Engineer: The target is SsrA-binding protein from Mesorhizobium japonicum.

Target sequence: MNQVRKADPNNKTVAENRKARFSYEVLDTIEAGLVLTGTEVKSLRQGQANIQDSYASVEGGEIWLINSYLPEYLQANRFNHEPRRRRKLLLNKREMAKLSQSVDREGMTLVPLKIYFNDQGRAKLLLAVGRGKKLHDKRETEKQRDWSREKGRLLKERG

Starting minibinder sequence: GQDEANELVMDVLNDPQGDNSAILERLAEVMPGFDQEDLEYYEYLFRRADDAEVRRKLAAALAEALALQ

Predicted structure:
């Protein structure tokens, strides 16, 4: 049934962090390349990865996915990966600079949203730039609503 | 552009023991179009790759790209 349009590369999602979307206000998203070992690629394709407790950290001009869980690939001969190994992310320079500024100067958090394979078979991480949801954001919305009602006097005069 | 270079770099990093000749050749063709700051960024990333053979391969691709500028 899916016909003329190419599928979005994101439709091959193999891990998702649904908890992040409830805990953070997502201000921007950026796609990053996810550097994996051969056993990690095979493990990821089996669909048992868990990124719900992971985060991304900017370290000296590099960015790393921390605490992502990829189970060992049981059919590997001698070598297997460490399941929670740090994993490098690849971005272009402009994207890297933007993320560094968001973290360092604006206090944003880099939160993994999902891992997917694009249509060329490469692992990608959709990374959110966000901030934690605040309990008191409702108060500011109410103040703005009250202000709008005072300015809305024009509507009452047309009534 | 950088999106293509990043995919090529990923392919090398993800298969360090493979025959990366075509990938590295393509990478060397893409990078001459980068400005100075972008080339310095990729040199930094290449220098910090964990695998020594990968570092050598990426350094050779960068050197070839600089010769083509």

Analyst: All structures and binding outcomes here are computed predictions, not measurements.

Engineer: In the starting binder, our template, Asp3 grazes target Asn92, while Arg48 rests against target Glu62 in a salt bridge. Is p.Asp3Glu/p.Arg48Ala positive, negative or null for affinity?

Analyst: Strongly negative, the prediction says, with no reliable bound arrangement. Losing the salt bridge may matter in this setting, but the design doesn't separate the swaps.

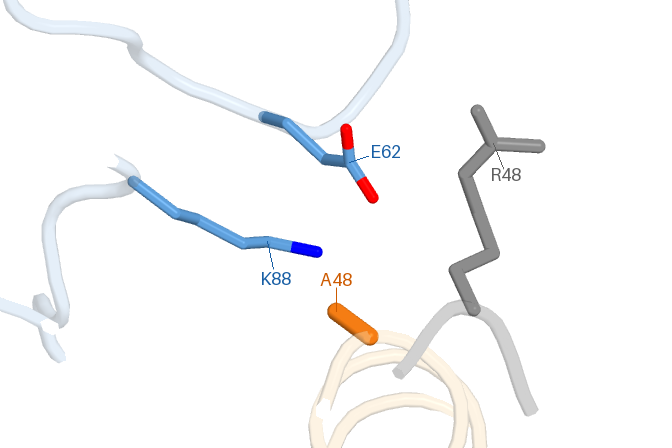
Binder swap p.Arg48Ala near target Glu62 and Lys88, with the old side chain gray, the new one orange and target residues blue. Throughout, dashed lines are the polar contacts of just the one model drawn; the text counts only contacts that most of the models share.

Engineer: Binder Tyr41, in helix 3, hydrogen-bonds to the target's Leu91 backbone and lies against its Asn92, Lys93 and Met96. After p.Tyr41Arg, is binding more or less avid?

Analyst: Far less avid, as modeled, with no clear placement. Arginine probably can't reproduce the ring's packing, and it brings positive charge toward target Lys93.

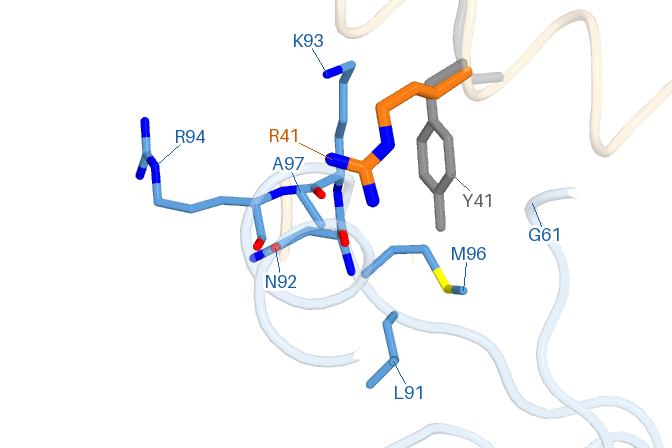
The p.Tyr41Arg swap overlaid on the template's pose, near target Leu91, Asn92, Lys93 and Met96.

Engineer: Ala49, in a binder loop, just brushes target Lys88. I need something at least as good as the template. Does p.Ala49Glu clear that bar?

Analyst: No, it is predicted to fall far short, without a dependable pose. Glutamate might seem suited to a nearby lysine, so the contacts don't explain this.

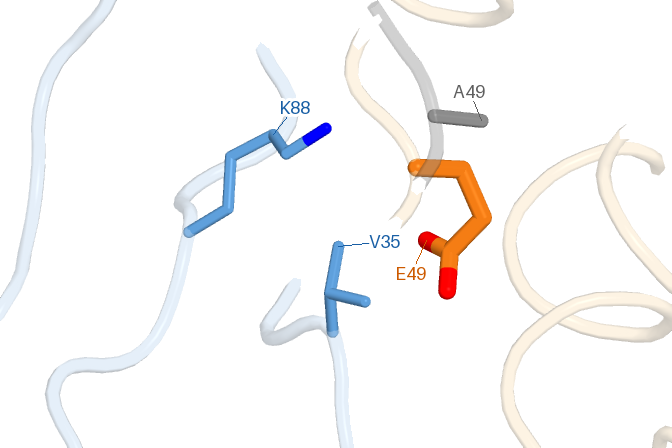
The p.Ala49Glu swap beside target Val35 and Lys88.

Engineer: Binder Asn14, in helix 1, hydrogen-bonds to the backbone of target Leu36, and binder Arg48 pairs with target Glu62. Would p.Asn14Thr/p.Arg48His gain or lose affinity?

Analyst: It is expected to lose heavily, and its docking is uncertain. Threonine may not reach the backbone, and histidine is mostly uncharged; either could contribute.

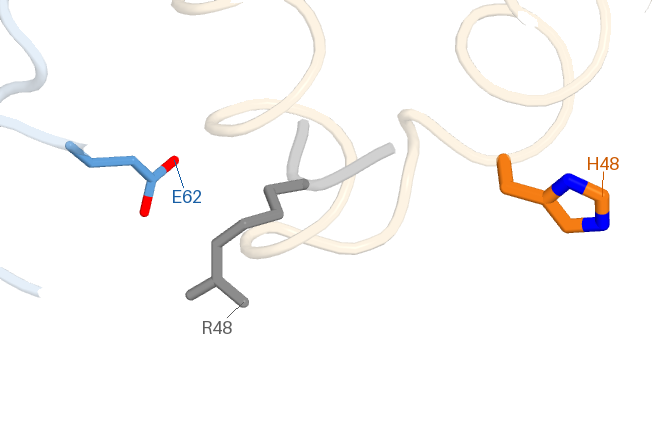
The p.Arg48His swap overlaid on the template's pose, beside target Glu62.

Engineer: Binder Asn6 and Tyr41 both hydrogen-bond to the backbone of target Leu91. How would you rate p.Asn6Tyr/p.Tyr41Phe for affinity?

Analyst: Very negative in the prediction, with no trustworthy complex. Phenylalanine lacks the hydroxyl, and tyrosine is much bulkier than asparagine, so both bonds may be lost. Neither swap can be singled out.

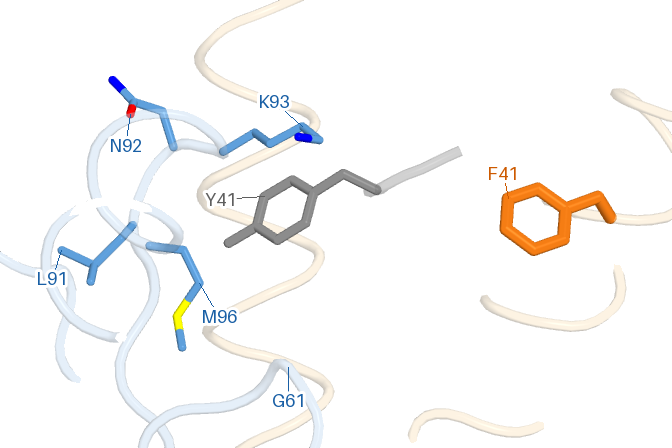
The p.Tyr41Phe swap superimposed on the template's pose, near target Leu91, Asn92, Lys93 and Met96.

Engineer: Binder Gln2, early in helix 1, touches the target's Asn92 and hydrogen-bonds to its Lys93 backbone. Does p.Gln2Ser bind more or less tightly?

Analyst: Much less tightly, by the prediction, and its position is unresolved. Serine is polar too, but presumably too short to keep those contacts.

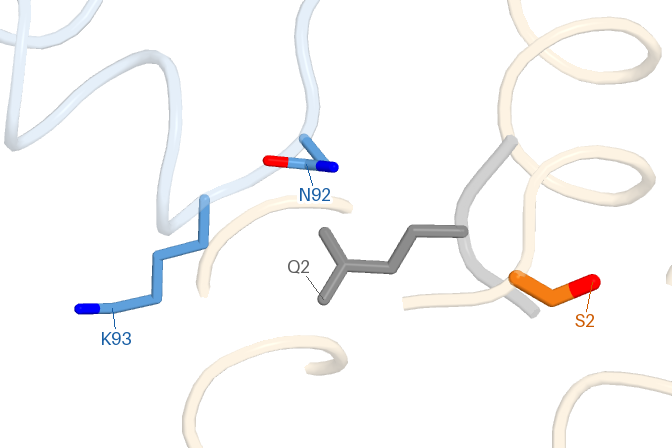
The p.Gln2Ser swap overlaid on the template's pose, beside target Asn92 and Lys93.

Engineer: In binder helix 1, Asp11 forms a salt bridge with target Arg122, and Leu13 leans on target Val35. Does p.Asp11Ser/p.Leu13Ile measure up to the template?

Analyst: Yes, predicted binding roughly matches, so the template stays. Ser11 hydrogen-bonds to target Arg122 and Ile13 still meets Val35, which may be enough. Binder Asn6 and Asn14 lose their bonds to the target backbone, though Asn6 picks up target Leu90.

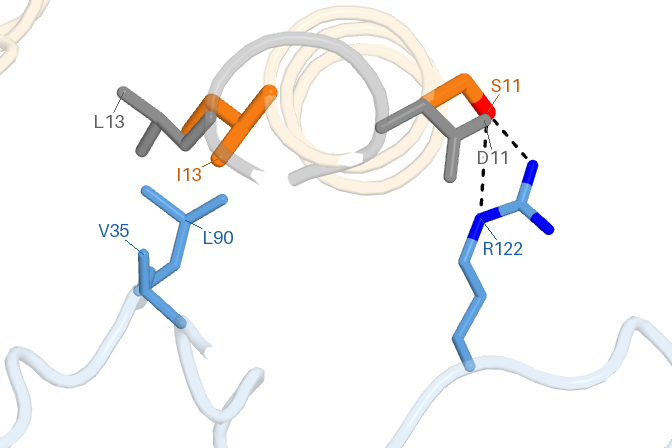
The p.Asp11Ser/p.Leu13Ile swaps with target Val35, Leu90 and Arg122.

Engineer: Binder Asn14 bonds to the target's Leu36 backbone, while binder Tyr44, in helix 3, covers target Gly61 and Glu62. Assess whether p.Asn14Phe/p.Tyr44Asn gains or loses affinity.

Analyst: A large loss is predicted, with no credible pose. One swap removes a hydrogen-bonding amide and the other an aromatic surface; either might be responsible.

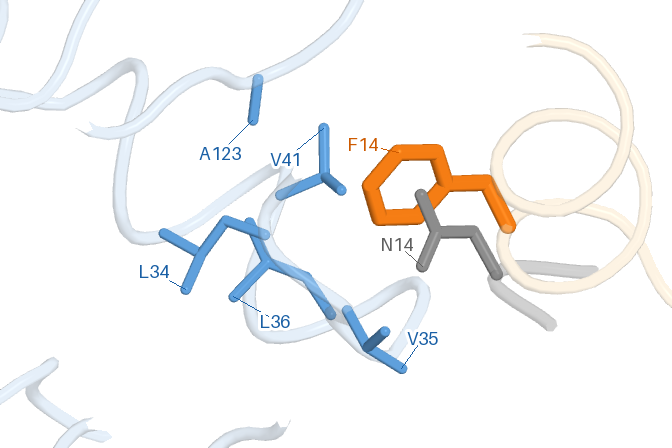
The p.Asn14Phe swap among target Leu34, Val35, Leu36, Val41 and Ala123.

Engineer: Binder Asn6 bonds to the target's Leu91 backbone, and Glu37, in binder helix 3, lies along target Lys93 in a salt bridge. Is p.Asn6Phe/p.Glu37Tyr positive, negative or null?

Analyst: Sharply negative, as computed, and the binding geometry is unclear. Trading both polar interactions for bulky rings is a plausible cause.

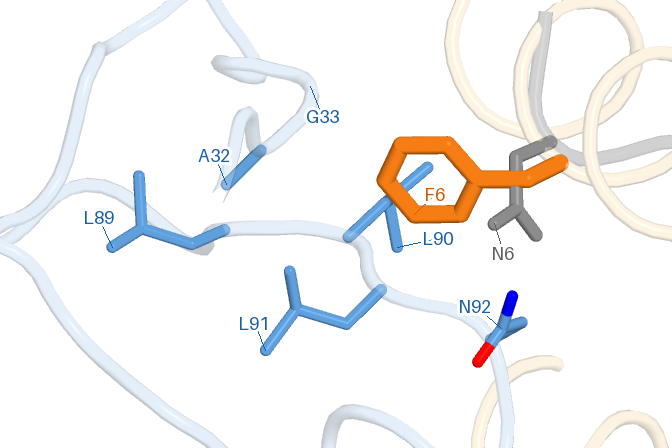
The p.Asn6Phe swap superimposed on the template's pose, near target Leu90, Leu91 and Asn92.

Engineer: Back to binder Asp11 and Leu13, which meet target Arg122 and Val35. After p.Asp11Tyr/p.Leu13Trp, is binding more or less avid?

Analyst: Far less avid in the model, with no convincing placement. Serine and isoleucine are tolerated here, so bulk seems a likelier problem than lost charge.

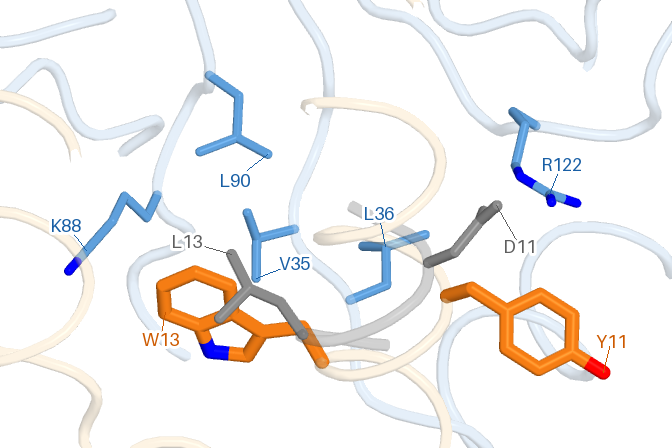
The p.Asp11Tyr/p.Leu13Trp swaps near target Val35, Leu36, Leu90 and Arg122.

Engineer: Binder Glu7, in helix 1, rests on the target's Arg122 and forms salt bridges with it and Lys124. Is p.Glu7Asp at least as good as the template?

Analyst: Yes, it is predicted to surpass it by far, and becomes the template. Asp7 keeps the same partners, so the contacts alone don't explain the gain. Perhaps a shorter acid gives up less freedom on binding.

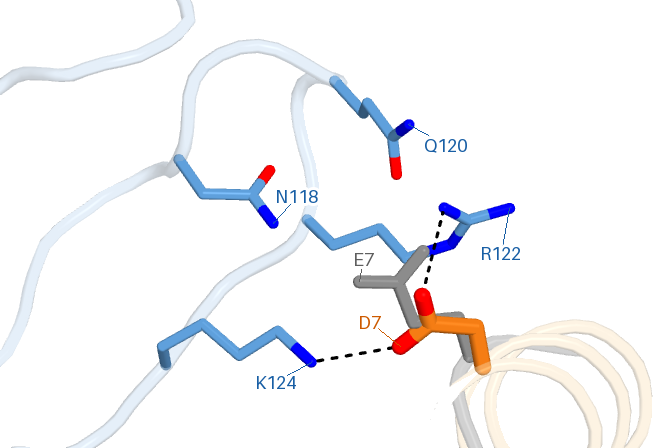
The p.Glu7Asp swap with target Asn118, Gln120, Arg122 and Lys124.

Engineer: The binder's loop residue Ala49 hardly reaches target Lys88. Is p.Ala49Leu likely to gain or lose affinity?

Analyst: A large gain is predicted, so Leu49 joins Asp7 in the template. Leucine reaches target Val35, probably burying nonpolar surface in a way glutamate can't. Binder Asp3 gains a hydrogen bond to target Asn92, while binder Arg48 comes near the similarly charged target Lys88. Binder Val9, Met10 and Asn14 lose their respective contacts with target Leu90, Arg122 and Leu36.

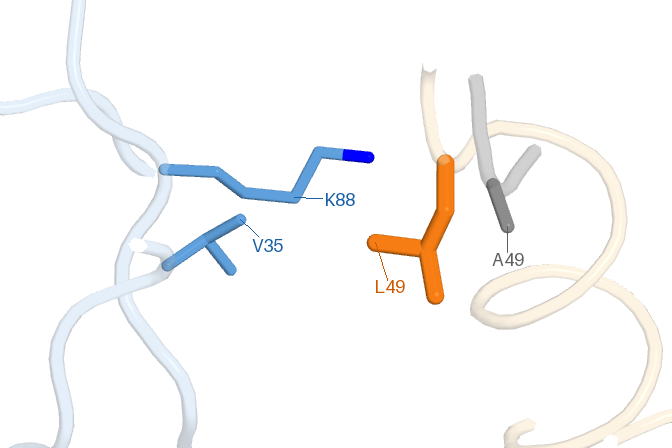
The p.Ala49Leu swap beside target Val35 and Lys88.

Engineer: Binder Arg48 now sits near target Lys88 while still pairing with target Glu62. Rate p.Arg48Ala alone for affinity.

Analyst: Strongly negative, as predicted, with no reliable pose. In this template, the salt bridge and packing apparently outweigh any repulsion.

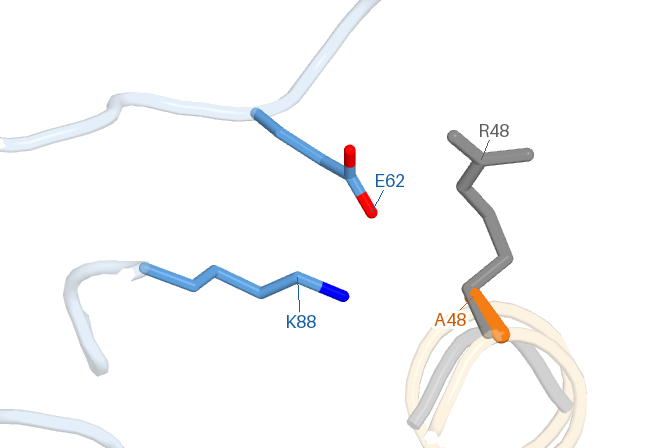
The p.Arg48Ala swap overlaid on the template's pose, near target Glu62 and Lys88.

Engineer: Binder Leu13 lies against target Val35, and Arg48 has those same neighbors. Does p.Leu13Ala/p.Arg48Ala bind more or less avidly?

Analyst: More avidly, the prediction suggests, and both swaps enter the template. Ala13 skims target Val35 through Gly38, and Ala48 touches target Glu62. Binder Val9 regains target Leu90, binder Met10 adds target Leu34 and Ala123, and binder Tyr44 eases off Glu62.

Only p.Leu13Ala distinguishes this from the previous design, so it makes Ala48 workable. The smaller side chain may let helix 1 settle closer.

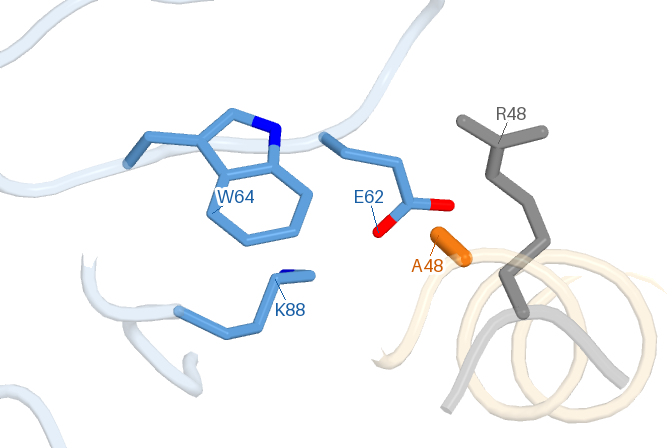
The p.Arg48Ala swap with target Glu62, Trp64 and Lys88.

Engineer: Binder Tyr44 now only grazes target Glu62. Does p.Tyr44Lys meet the template's standard?

Analyst: Yes, predicted binding is about equal, and the template keeps Tyr44. Lysine also just grazes Glu62, forming no salt bridge, so this position probably contributes little here.

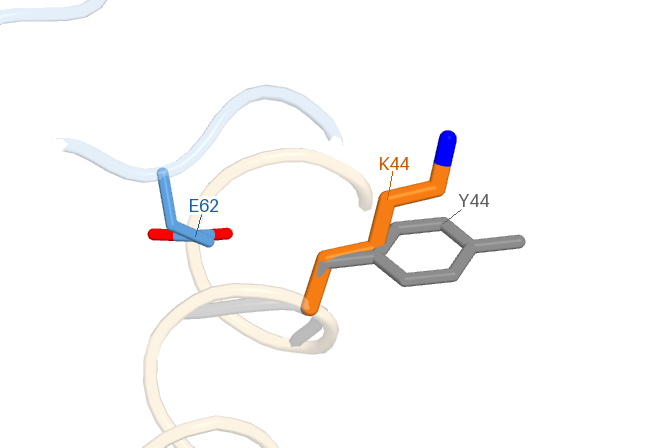
The p.Tyr44Lys swap beside target Glu62.

Engineer: Binder Asn6 touches the target's Leu90 and hydrogen-bonds to its Leu91 backbone. Would p.Asn6Phe alone gain or lose affinity?

Analyst: It is predicted to lose a great deal. Phe6 contacts target Leu90, Leu91 and Asn92, but the binder shifts. Its Gln2 loses target Asn92 and Lys93, and its Val9 loses Leu90. New contacts from binder Asp3, Met10 and Asn14 to target Arg94, Val35 and Leu34, respectively, seemingly can't replace the lost backbone bonds.

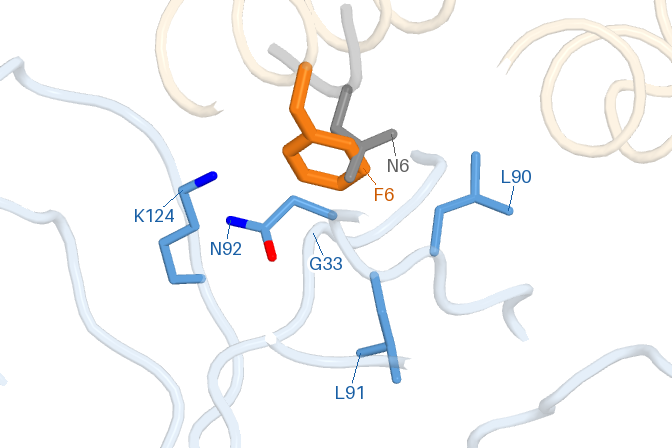
The p.Asn6Phe swap near target Leu90, Leu91 and Asn92.

Engineer: Which design is best overall?

Analyst: The one carrying p.Glu7Asp/p.Leu13Ala/p.Arg48Ala/p.Ala49Leu, with a confidently modeled interface and far better predicted binding than the start.

Its sequence: GQDEANDLVMDVANDPQGDNSAILERLAEVMPGFDQEDLEYYEYLFRALDDAEVRRKLAAALAEALALQ

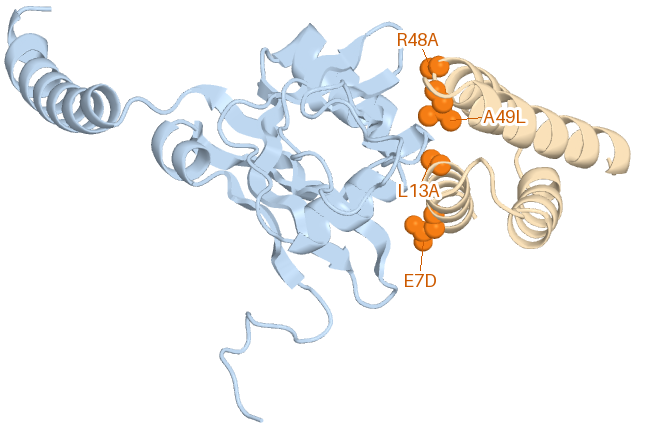
The whole final complex, with the target pale blue, the binder pale orange and side chains that differ from the start as orange spheres.

Engineer: What does this target want from a binder?

Analyst: The predictions favor side chains that hydrogen-bond to its backbone: binder Gln2 to target Lys93, and binder Asn6 and Tyr41 to target Leu91. They also favor a short acid at binder position 7, facing target Arg122 and Lys124, and leucine at binder position 49, against target Val35 and Lys88. Binder Val9, Met10 and Leu45 supply nonpolar packing around target Leu90, though no swap tests them.

Alanine at binder position 48 is favored only alongside alanine at 13, and position 44 then accepts tyrosine or lysine. On the binder, the predictions argue against serine at 2, aromatics at 6, arginine at 41, glutamate at 49, and large rings at 11 and 13 together.